# Mutating a minibinder against a Bordetella type III secretion chaperone

The target is a type III secretion system chaperone from Bordetella.

Target sequence: MKFEEFLVALKLDQRLDLADAVKAGACSIEFDNRITINIEYDKVQAVAQVYCIAGRAPTVQRDAFFAMLLQAHMFGTATDGCMFGFAPQNEEIILFKTISLGELDTATAIKQLESVVNQSIRWTAYLPELLDDWEKKIAHAALSMAPTMMNVRN

Starting minibinder: MAADRLSEEDLVEIMEAILQRRKERYGLTAEELAEEGGDILKALFGPRRVEVYEDEDGNIRVRVHD

Computed backbone of the complex, before any changes:
């Protein structure tokens, strides 16, 4: 299906300026309470990139954090086939799925969008607090390990 | 350094605190919390079985089984 047909099938023509979204090849939709789903259309590949911003990467121990995200989306086991990405400009964690609009029927494409919405709700409910507590616990552990290592004036 | 990396015990404590806050905010049962947070628990602890339960004092606990 084409991008306009996808937006109409999602019943978004009353929630956004459809002509502007089609011209831009992109839109942002607020679902339920506070999650924002972004849709960006790639005309050449005939795909929709559907994503939310799930949080920001931690400033310390990123390797352990990124390993956790890689484990989470491996074979889709904790993400229902969604994937994590890293947007370095703002150091943001993106939860996304690429929807092959050129190959899928309407019902399947809608189901894939719903999967991204449901996973975005689950991950945004927990991930920001996890990240905040992660950094706080590391900072407190560092301060308690050695008194000479905790000073900020050296 | 060792001080710069979270232990499994640290991750368990973090998840207990998050689940406890969600229980208090939304009135969720331990079973509902286990379902809602299950993807995060799987991401943190891998293939091991993770149990979410309410102790005798009403506190949410997380147990990782070897």
């Amino acid at each position: 299906m084409k991008f306009e047909e996808f937006l109409v099938a999602l019943k978004l023509d009353q929630r956004l300026d459809l002509a502007d979204a089609v011209k831009a090849g992109a839109c942002s939709i607020e679902f339920d309470n506070r999650i924002t789903i972004n849709i960006e259309y790639d005309k050449v590949q005939a795909v929709a990139q559907v994503y939310c911003i799930a949080g920001r990467a931690p400033t310390v121990q990123r390797d352990a954090f990124f390993a956790m995200l890689l484990q989470a989306h491996m074979f889709g086991t904790a993400t229902d086939g969604c994937m994590f990405g890293f947007a370095p400009q703002n150091e943001e964690i993106i939860l996304f799925k690429t929807i092959s609009l050129g190959e899928l029927d309407t019902a399947t494409a809608i189901k894939q969008l719903e999967s991204v919405v449901n996973q975005s709700i689950r991950w945004t409910a927990y991930l920001p607090e996890l990240l905040d507590d992660w950094e706080k616990k590391i900072a407190h552990a560092a301060l308690s390990m050695a008194p000479t290592m905790m000073n900020v004036r050296n | 350094m060792a001080a710069d990396r979270l232990s499994e015990e640290d991750l368990v404590e973090i998840m207990e605190a998050i689940l406890q806050r969600r229980k208090e905010r939304y009135g969720l049962t331990a079973e509902e919390l286990a379902e809602e947070g299950g993807d995060i628990l799987k991401a943190l602890f891998g293939p091991r079985r993770v149990e979410v339960y309410e102790d005798e004092d009403g506190n949410i606990r997380v147990r990782v089984h070897d």

All structures here are modeled, and every effect on binding is a computed estimate that no experiment has tested.

## The helices and the N-terminal loop

With L33→F, E35→Y and E36→Q in helix 2, the binder is predicted to bind worse than the starting design, which remains the reference. In that design E35 forms a salt bridge with target R122, E36 hydrogen-bonds to target Y126, and L33 only grazes that tyrosine. The mutant cannot be placed reliably, so losing the acidic groups is only a possible cause.

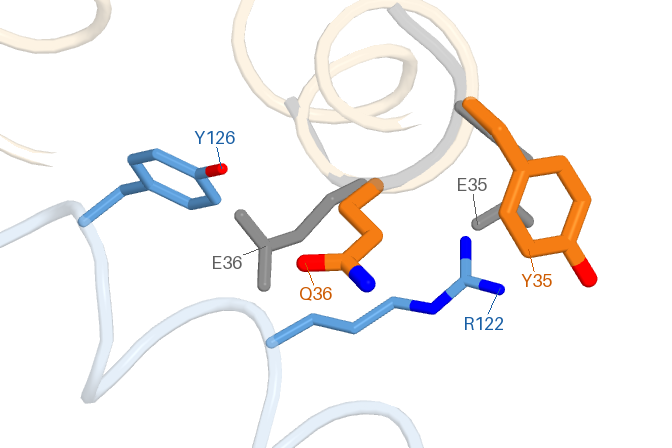
Binder E36→Q and E35→Y near target R122 and Y126, with old side chains gray, new ones orange and target residues blue. These views use one predicted model apiece and draw its polar contacts as dashes; the discussion ignores those that don't recur across predictions.

D4→L, when placed in the reference, leaves predicted binding about where it was. This loop residue keeps its backbone hydrogen bond to target Q61 and gains nonpolar contact with target A141, A142 and M145. The added contact brings no clear benefit, and D4 stays.

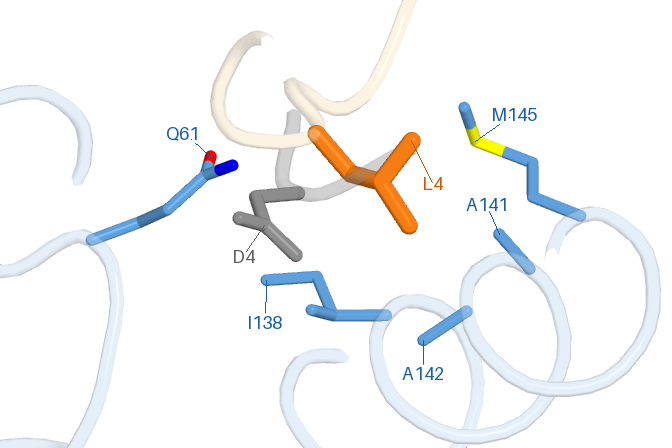
Binder D4→L beside target Q61, A141, A142 and M145.

Relative to the reference, R22→F, E35→Q and G46→E make the predicted interaction much weaker. Originally, R22 in helix 1 lies against target Y126, E35 pairs with target R122, and loop residue G46 skims target Q71. Glutamine cannot form that salt bridge, but with no dependable model of the complex, the cause is unresolved. The set is dropped.

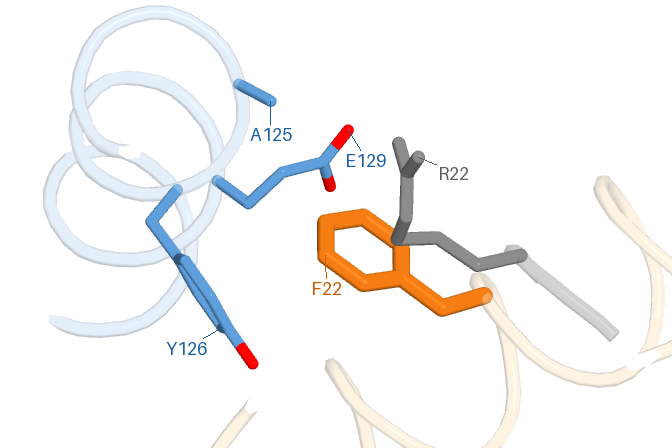
Binder R22→F near target A125, Y126 and E129.

In the modeling, R5→F, E13→Y, I18→L and L44→I seem to strongly disfavor complex formation. The first two remove the charges that pair with target D63 and K137. The others reshape side chains that meet target Y126, E129 and L130 (I18) or M68 and L130 (L44). The mutant's position on the target is uncertain, no single mutation can be blamed, and none is kept.

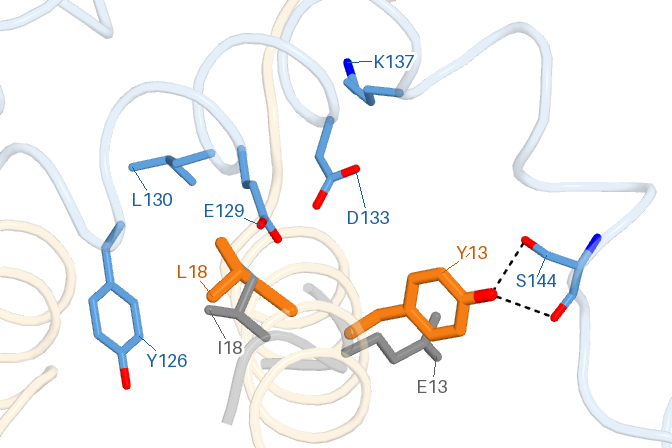
Binder I18→L and E13→Y near target Y126, E129, L130, D133 and K137.

Following D10→N, I18→L and L44→F, the complex is predicted to be less stable. N10 almost loses touch with target K137, L18 keeps the isoleucine's partners, and F44 additionally reaches target W123 and Q71. Binder M15 and L19 lose contact with target Y126, so the new shapes may unseat helix 1. The reference stands.

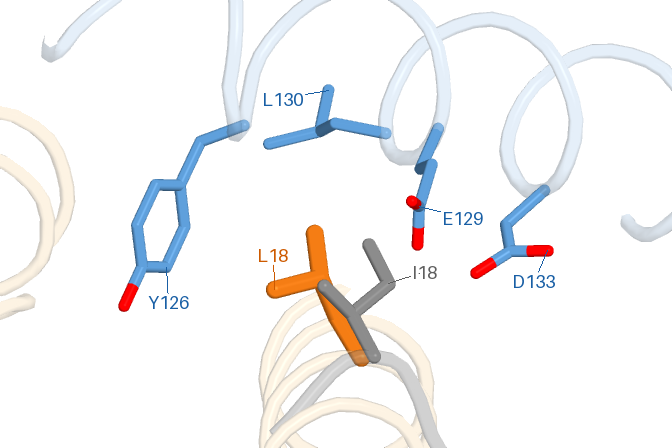
Binder I18→L against target Y126, E129, L130 and D133.

As for D10→E in helix 1, the binder is expected to bind about as well as before. Both acids rest against target K137, so the extra methylene appears to offer little, while binder R5 loses its salt bridge to target D63. D10 is retained.

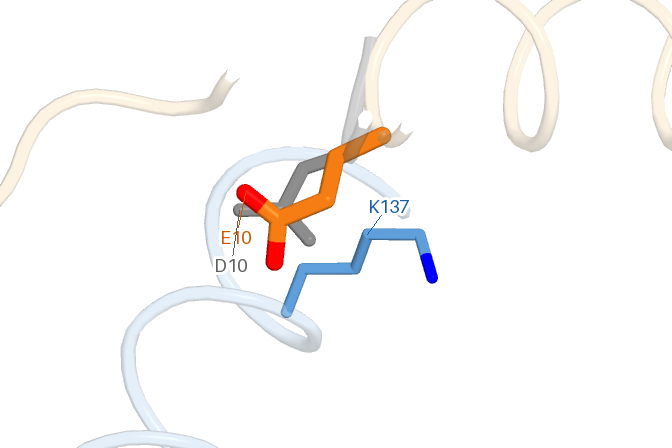
Binder D10→E next to target K137.

R5→L, introduced into the reference, leaves computed binding essentially unchanged and is not adopted. Leucine still contacts target Q61 but cannot pair with target D63. That salt bridge may be dispensable, or offset by a new one between binder D10 and target K137.

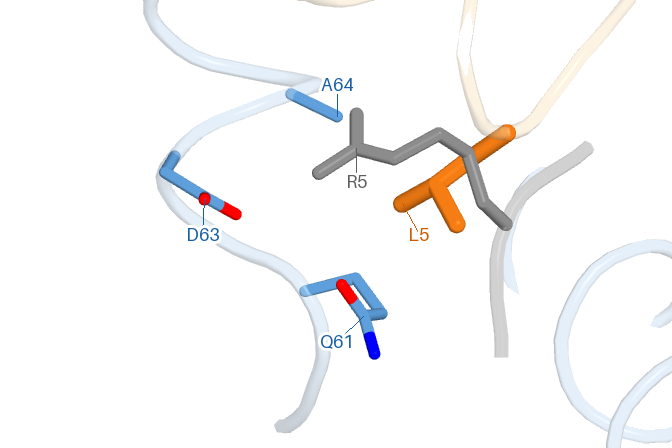
Binder R5→L near target Q61, D63 and A64.

Relative to the reference, D4→P makes the predicted interaction stronger, and this mutant becomes the reference. Proline keeps the backbone hydrogen bond to target Q61 and adds contact with target A141 and M145. Leucine reached these residues without benefit, so the gain plausibly comes from proline's ring restraining the loop.

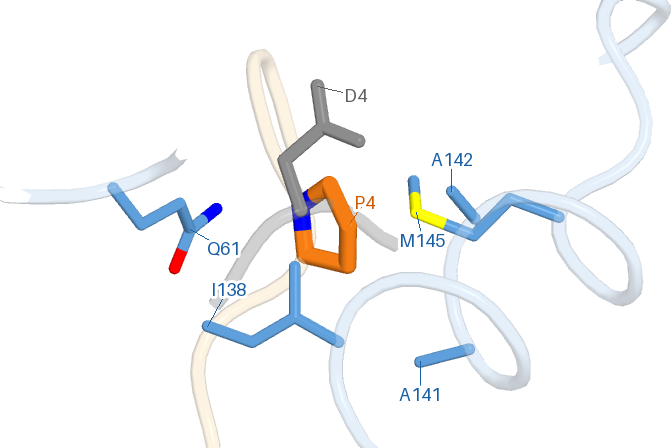
Binder D4→P beside target Q61, A141 and M145.

## Around target Y126 and M145

Compared with the new reference, I40→F in helix 2 seems to disfavor the modeled complex. Isoleucine sits against target W123 and Y126, and phenylalanine extends to L127 and L130 as well. The contacts do not explain the decline, though the ring may fit awkwardly in this version of the binder. I40 stays.

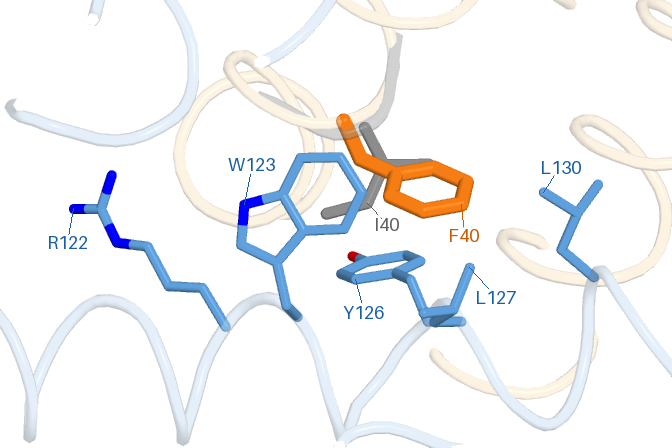
Binder I40→F among target W123, Y126, L127 and L130.

Following I18→V in helix 1, the computed complex is less stable. Valine still meets target Y126 and E129 but falls short of L130. The missing carbon probably leaves this hydrophobic patch less well covered, and I18 is kept.

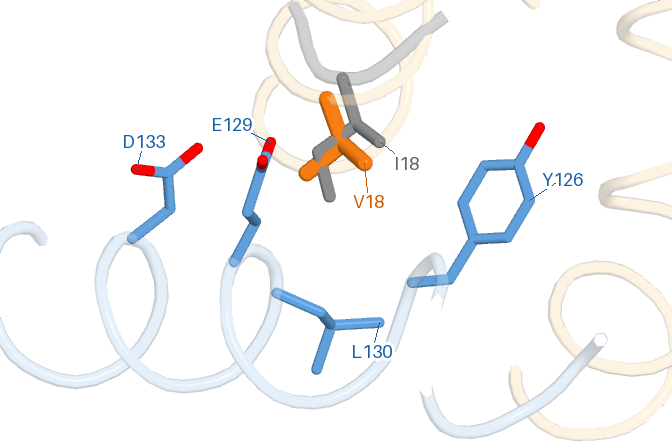
Binder I18→V facing target Y126, E129 and L130.

With E36→T, the binder ends up with poorer predicted binding, so E36 remains. Threonine both touches and hydrogen-bonds to target Y126, as glutamate does. Losing the negative charge may matter, as may the lost contact between binder M15 and the same tyrosine.

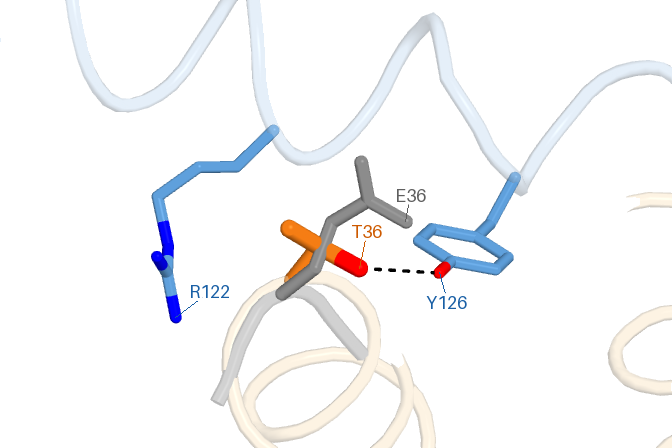
Binder E36→T near target R122 and Y126.

P4→G, when placed in the reference, shifts predicted binding unfavorably. Glycine holds no lasting contact with the target, giving up proline's hydrogen bond to Q61 and its contact with A141 and M145. This fits the idea that the loop benefits from stiffness, and P4 stays.

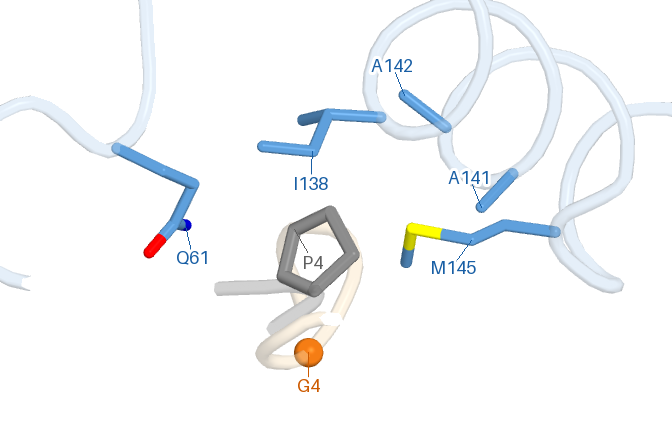
Binder P4→G near target Q61, A141 and M145.

## Helix 2 and its neighbors

Relative to the reference, E35→A, I40→W and L44→S make the computed interaction far weaker. Alanine removes the charge facing target R122, tryptophan adds bulk beside target W123 and Y126, and serine puts a small polar group where leucine meets target M68 and L130. Any of these could hurt, but the complex is too uncertain to tell, and all are discarded.

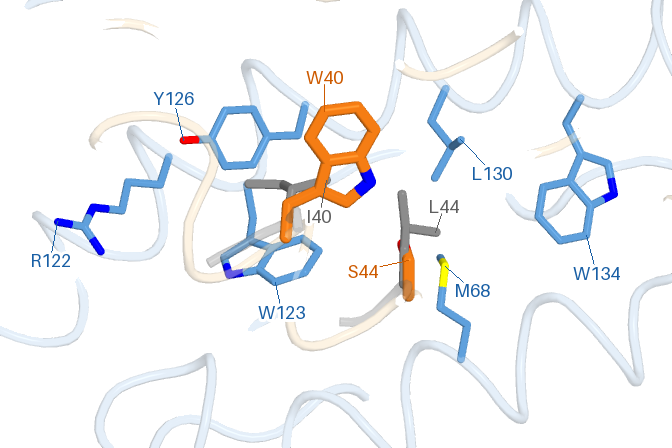
Binder I40→W and L44→S near target M68, W123, Y126 and L130.

Together, I14→L, G37→S, I40→F and L44→A are predicted to strongly disfavor complex formation and are not kept. L14 preserves contact with target L130, D133 and K137, S37 settles against target Y126, and F40 again reaches target L127 and L130. A44, however, loses target L130 and only brushes M68, while binder L11 leaves target W134. A hydrophobic gap is a plausible, though not isolated, cause.

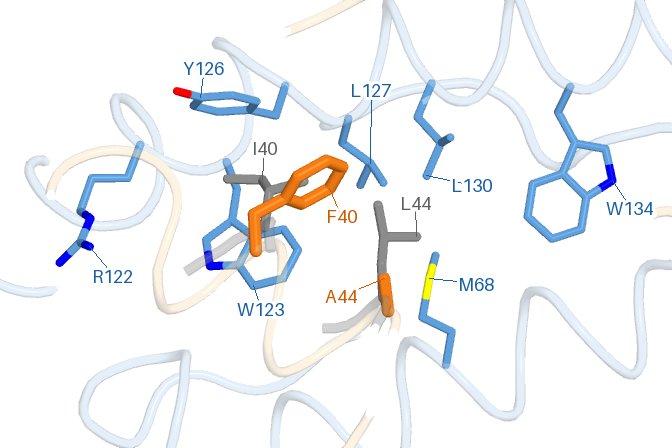
Binder I40→F and L44→A among target M68, W123, Y126, L127 and L130.

Following D39→Q, the complex is predicted to be about equally stable. Glutamine gives up a salt bridge with target R122, keeps a hydrogen bond to target Q119, and gains one to the backbone of target A78. The exchange appears even, and the reference is unchanged.

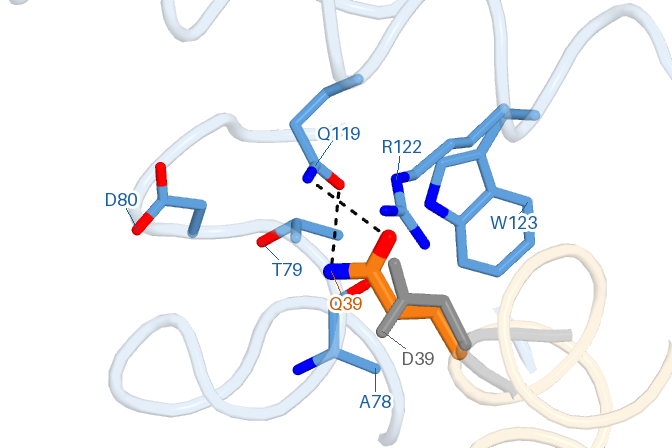
Binder D39→Q near target A78, Q119 and R122.

As for R5→Y, R22→H, G37→A and D39→Q, the binder is predicted to bind better, and all four enter the reference. Y5 trades a salt bridge to target D63 for a hydrogen bond and lies along target Q61, D63 and A64. H22 stays against target Y126 and adds hydrogen bonds to target E129 and the A125 backbone. A37 brings a methyl group to target Y126, which glycine scarcely reached, and may also steady helix 2. Q39, which still bonds to target Q119, was neutral alone, so the gain probably involves the other mutations.

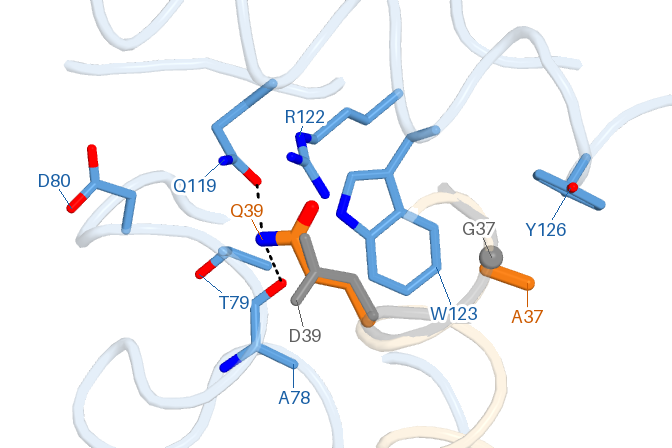
Binder D39→Q and G37→A near target A78, Q119, R122 and Y126.

I40→F, when placed in this updated reference, leaves predicted binding about the same and is not adopted. The ring adds target L130 to isoleucine's partners, W123 and Y126, while binder A43 loses its backbone hydrogen bond to target Q71. The earlier penalty is absent, suggesting that tolerance for bulk here depends on the rest of the binder.

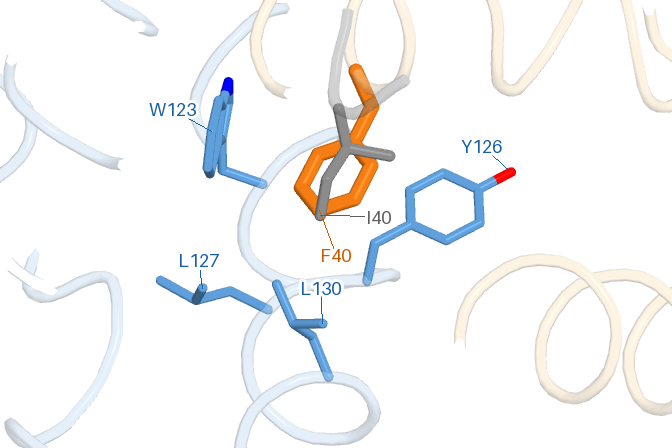
Binder I40→F beside target W123, Y126 and L130.

Relative to the reference, E36→D, K42→M and L44→I make the predicted interaction stronger, and the set is carried forward. D36 keeps both the negative charge and the hydrogen bond to target Y126. M42 makes nonpolar contact with target A78, which lysine hardly touched. I44 lets go of target L130 but keeps M68 and gains a backbone hydrogen bond to Q71. The credit cannot be divided, although L44→I evidently need not be harmful, despite its part in an earlier unfavorable mutant.

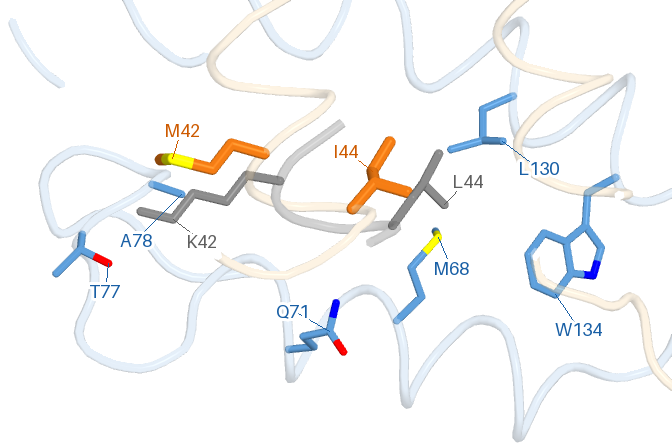
Binder L44→I and K42→M near target M68, Q71, A78 and L130.

## The loop and helix 1

Against that reference, A2→R, D10→T and R25→E seem to disfavor formation of the modeled complex and are dropped. R2, like alanine, only grazes target M145, and T10 still touches target K137, though without a charge. E25 loses arginine's salt bridge to target E129 and makes no persistent contact. Placing an acid near an acid is the likeliest cause, though it is not tested alone.

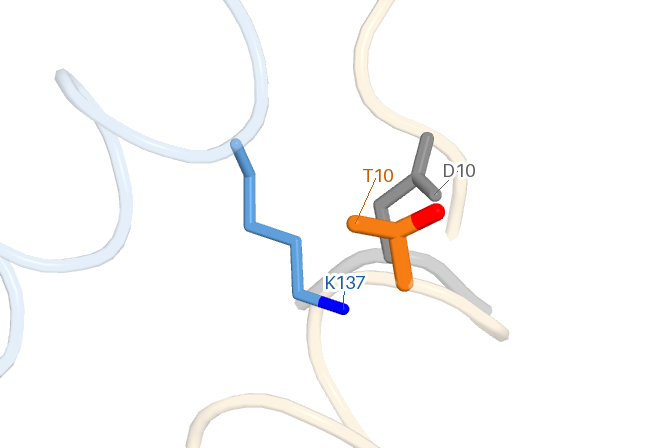
Binder D10→T next to target K137.

## What the target asks of a binder

The best design carries D4→P, R5→Y, R22→H, E36→D, G37→A, D39→Q, K42→M and L44→I. It is predicted to bind far better than the starting design, with a confidently modeled interface.

Final sequence: MAAPYLSEEDLVEIMEAILQRHKERYGLTAEELAEDAGQILMAIFGPRRVEVYEDEDGNIRVRVHD

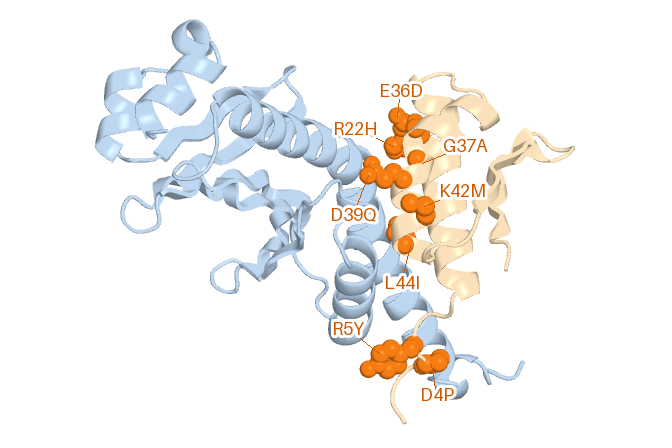
The whole final complex, with the target pale blue, the binder pale orange and side chains that differ from the start as orange spheres.

The predictions favor aliphatic side chains over the target's M68, W123, Y126, L130 and W134, supplied by binder L6, L11, I18, L19, I40 and I44. Position 18 does better with isoleucine than valine, and phenylalanine at 40 is at best neutral. Position 44 suits leucine or isoleucine, while smaller or aromatic residues there appear only in unfavorable combinations.

In the N-terminal loop, proline at 4, beside target Q61 and M145, is the one mutation with a predicted benefit on its own. Y5, H22, A37, Q39 and M42 are supported only as members of groups.

Around the hydrophobic center, the models favor complementary polar groups: binder R21 and R25 toward target E129 and D133, E13 toward target K137, and an acid at 36 bonding to target Y126. They argue against glycine at 4, threonine at 36 and, less directly, an acid at 25 or replacement of E35. Extra contact alone, as with leucine at 4 or phenylalanine at 40, brings no predicted gain.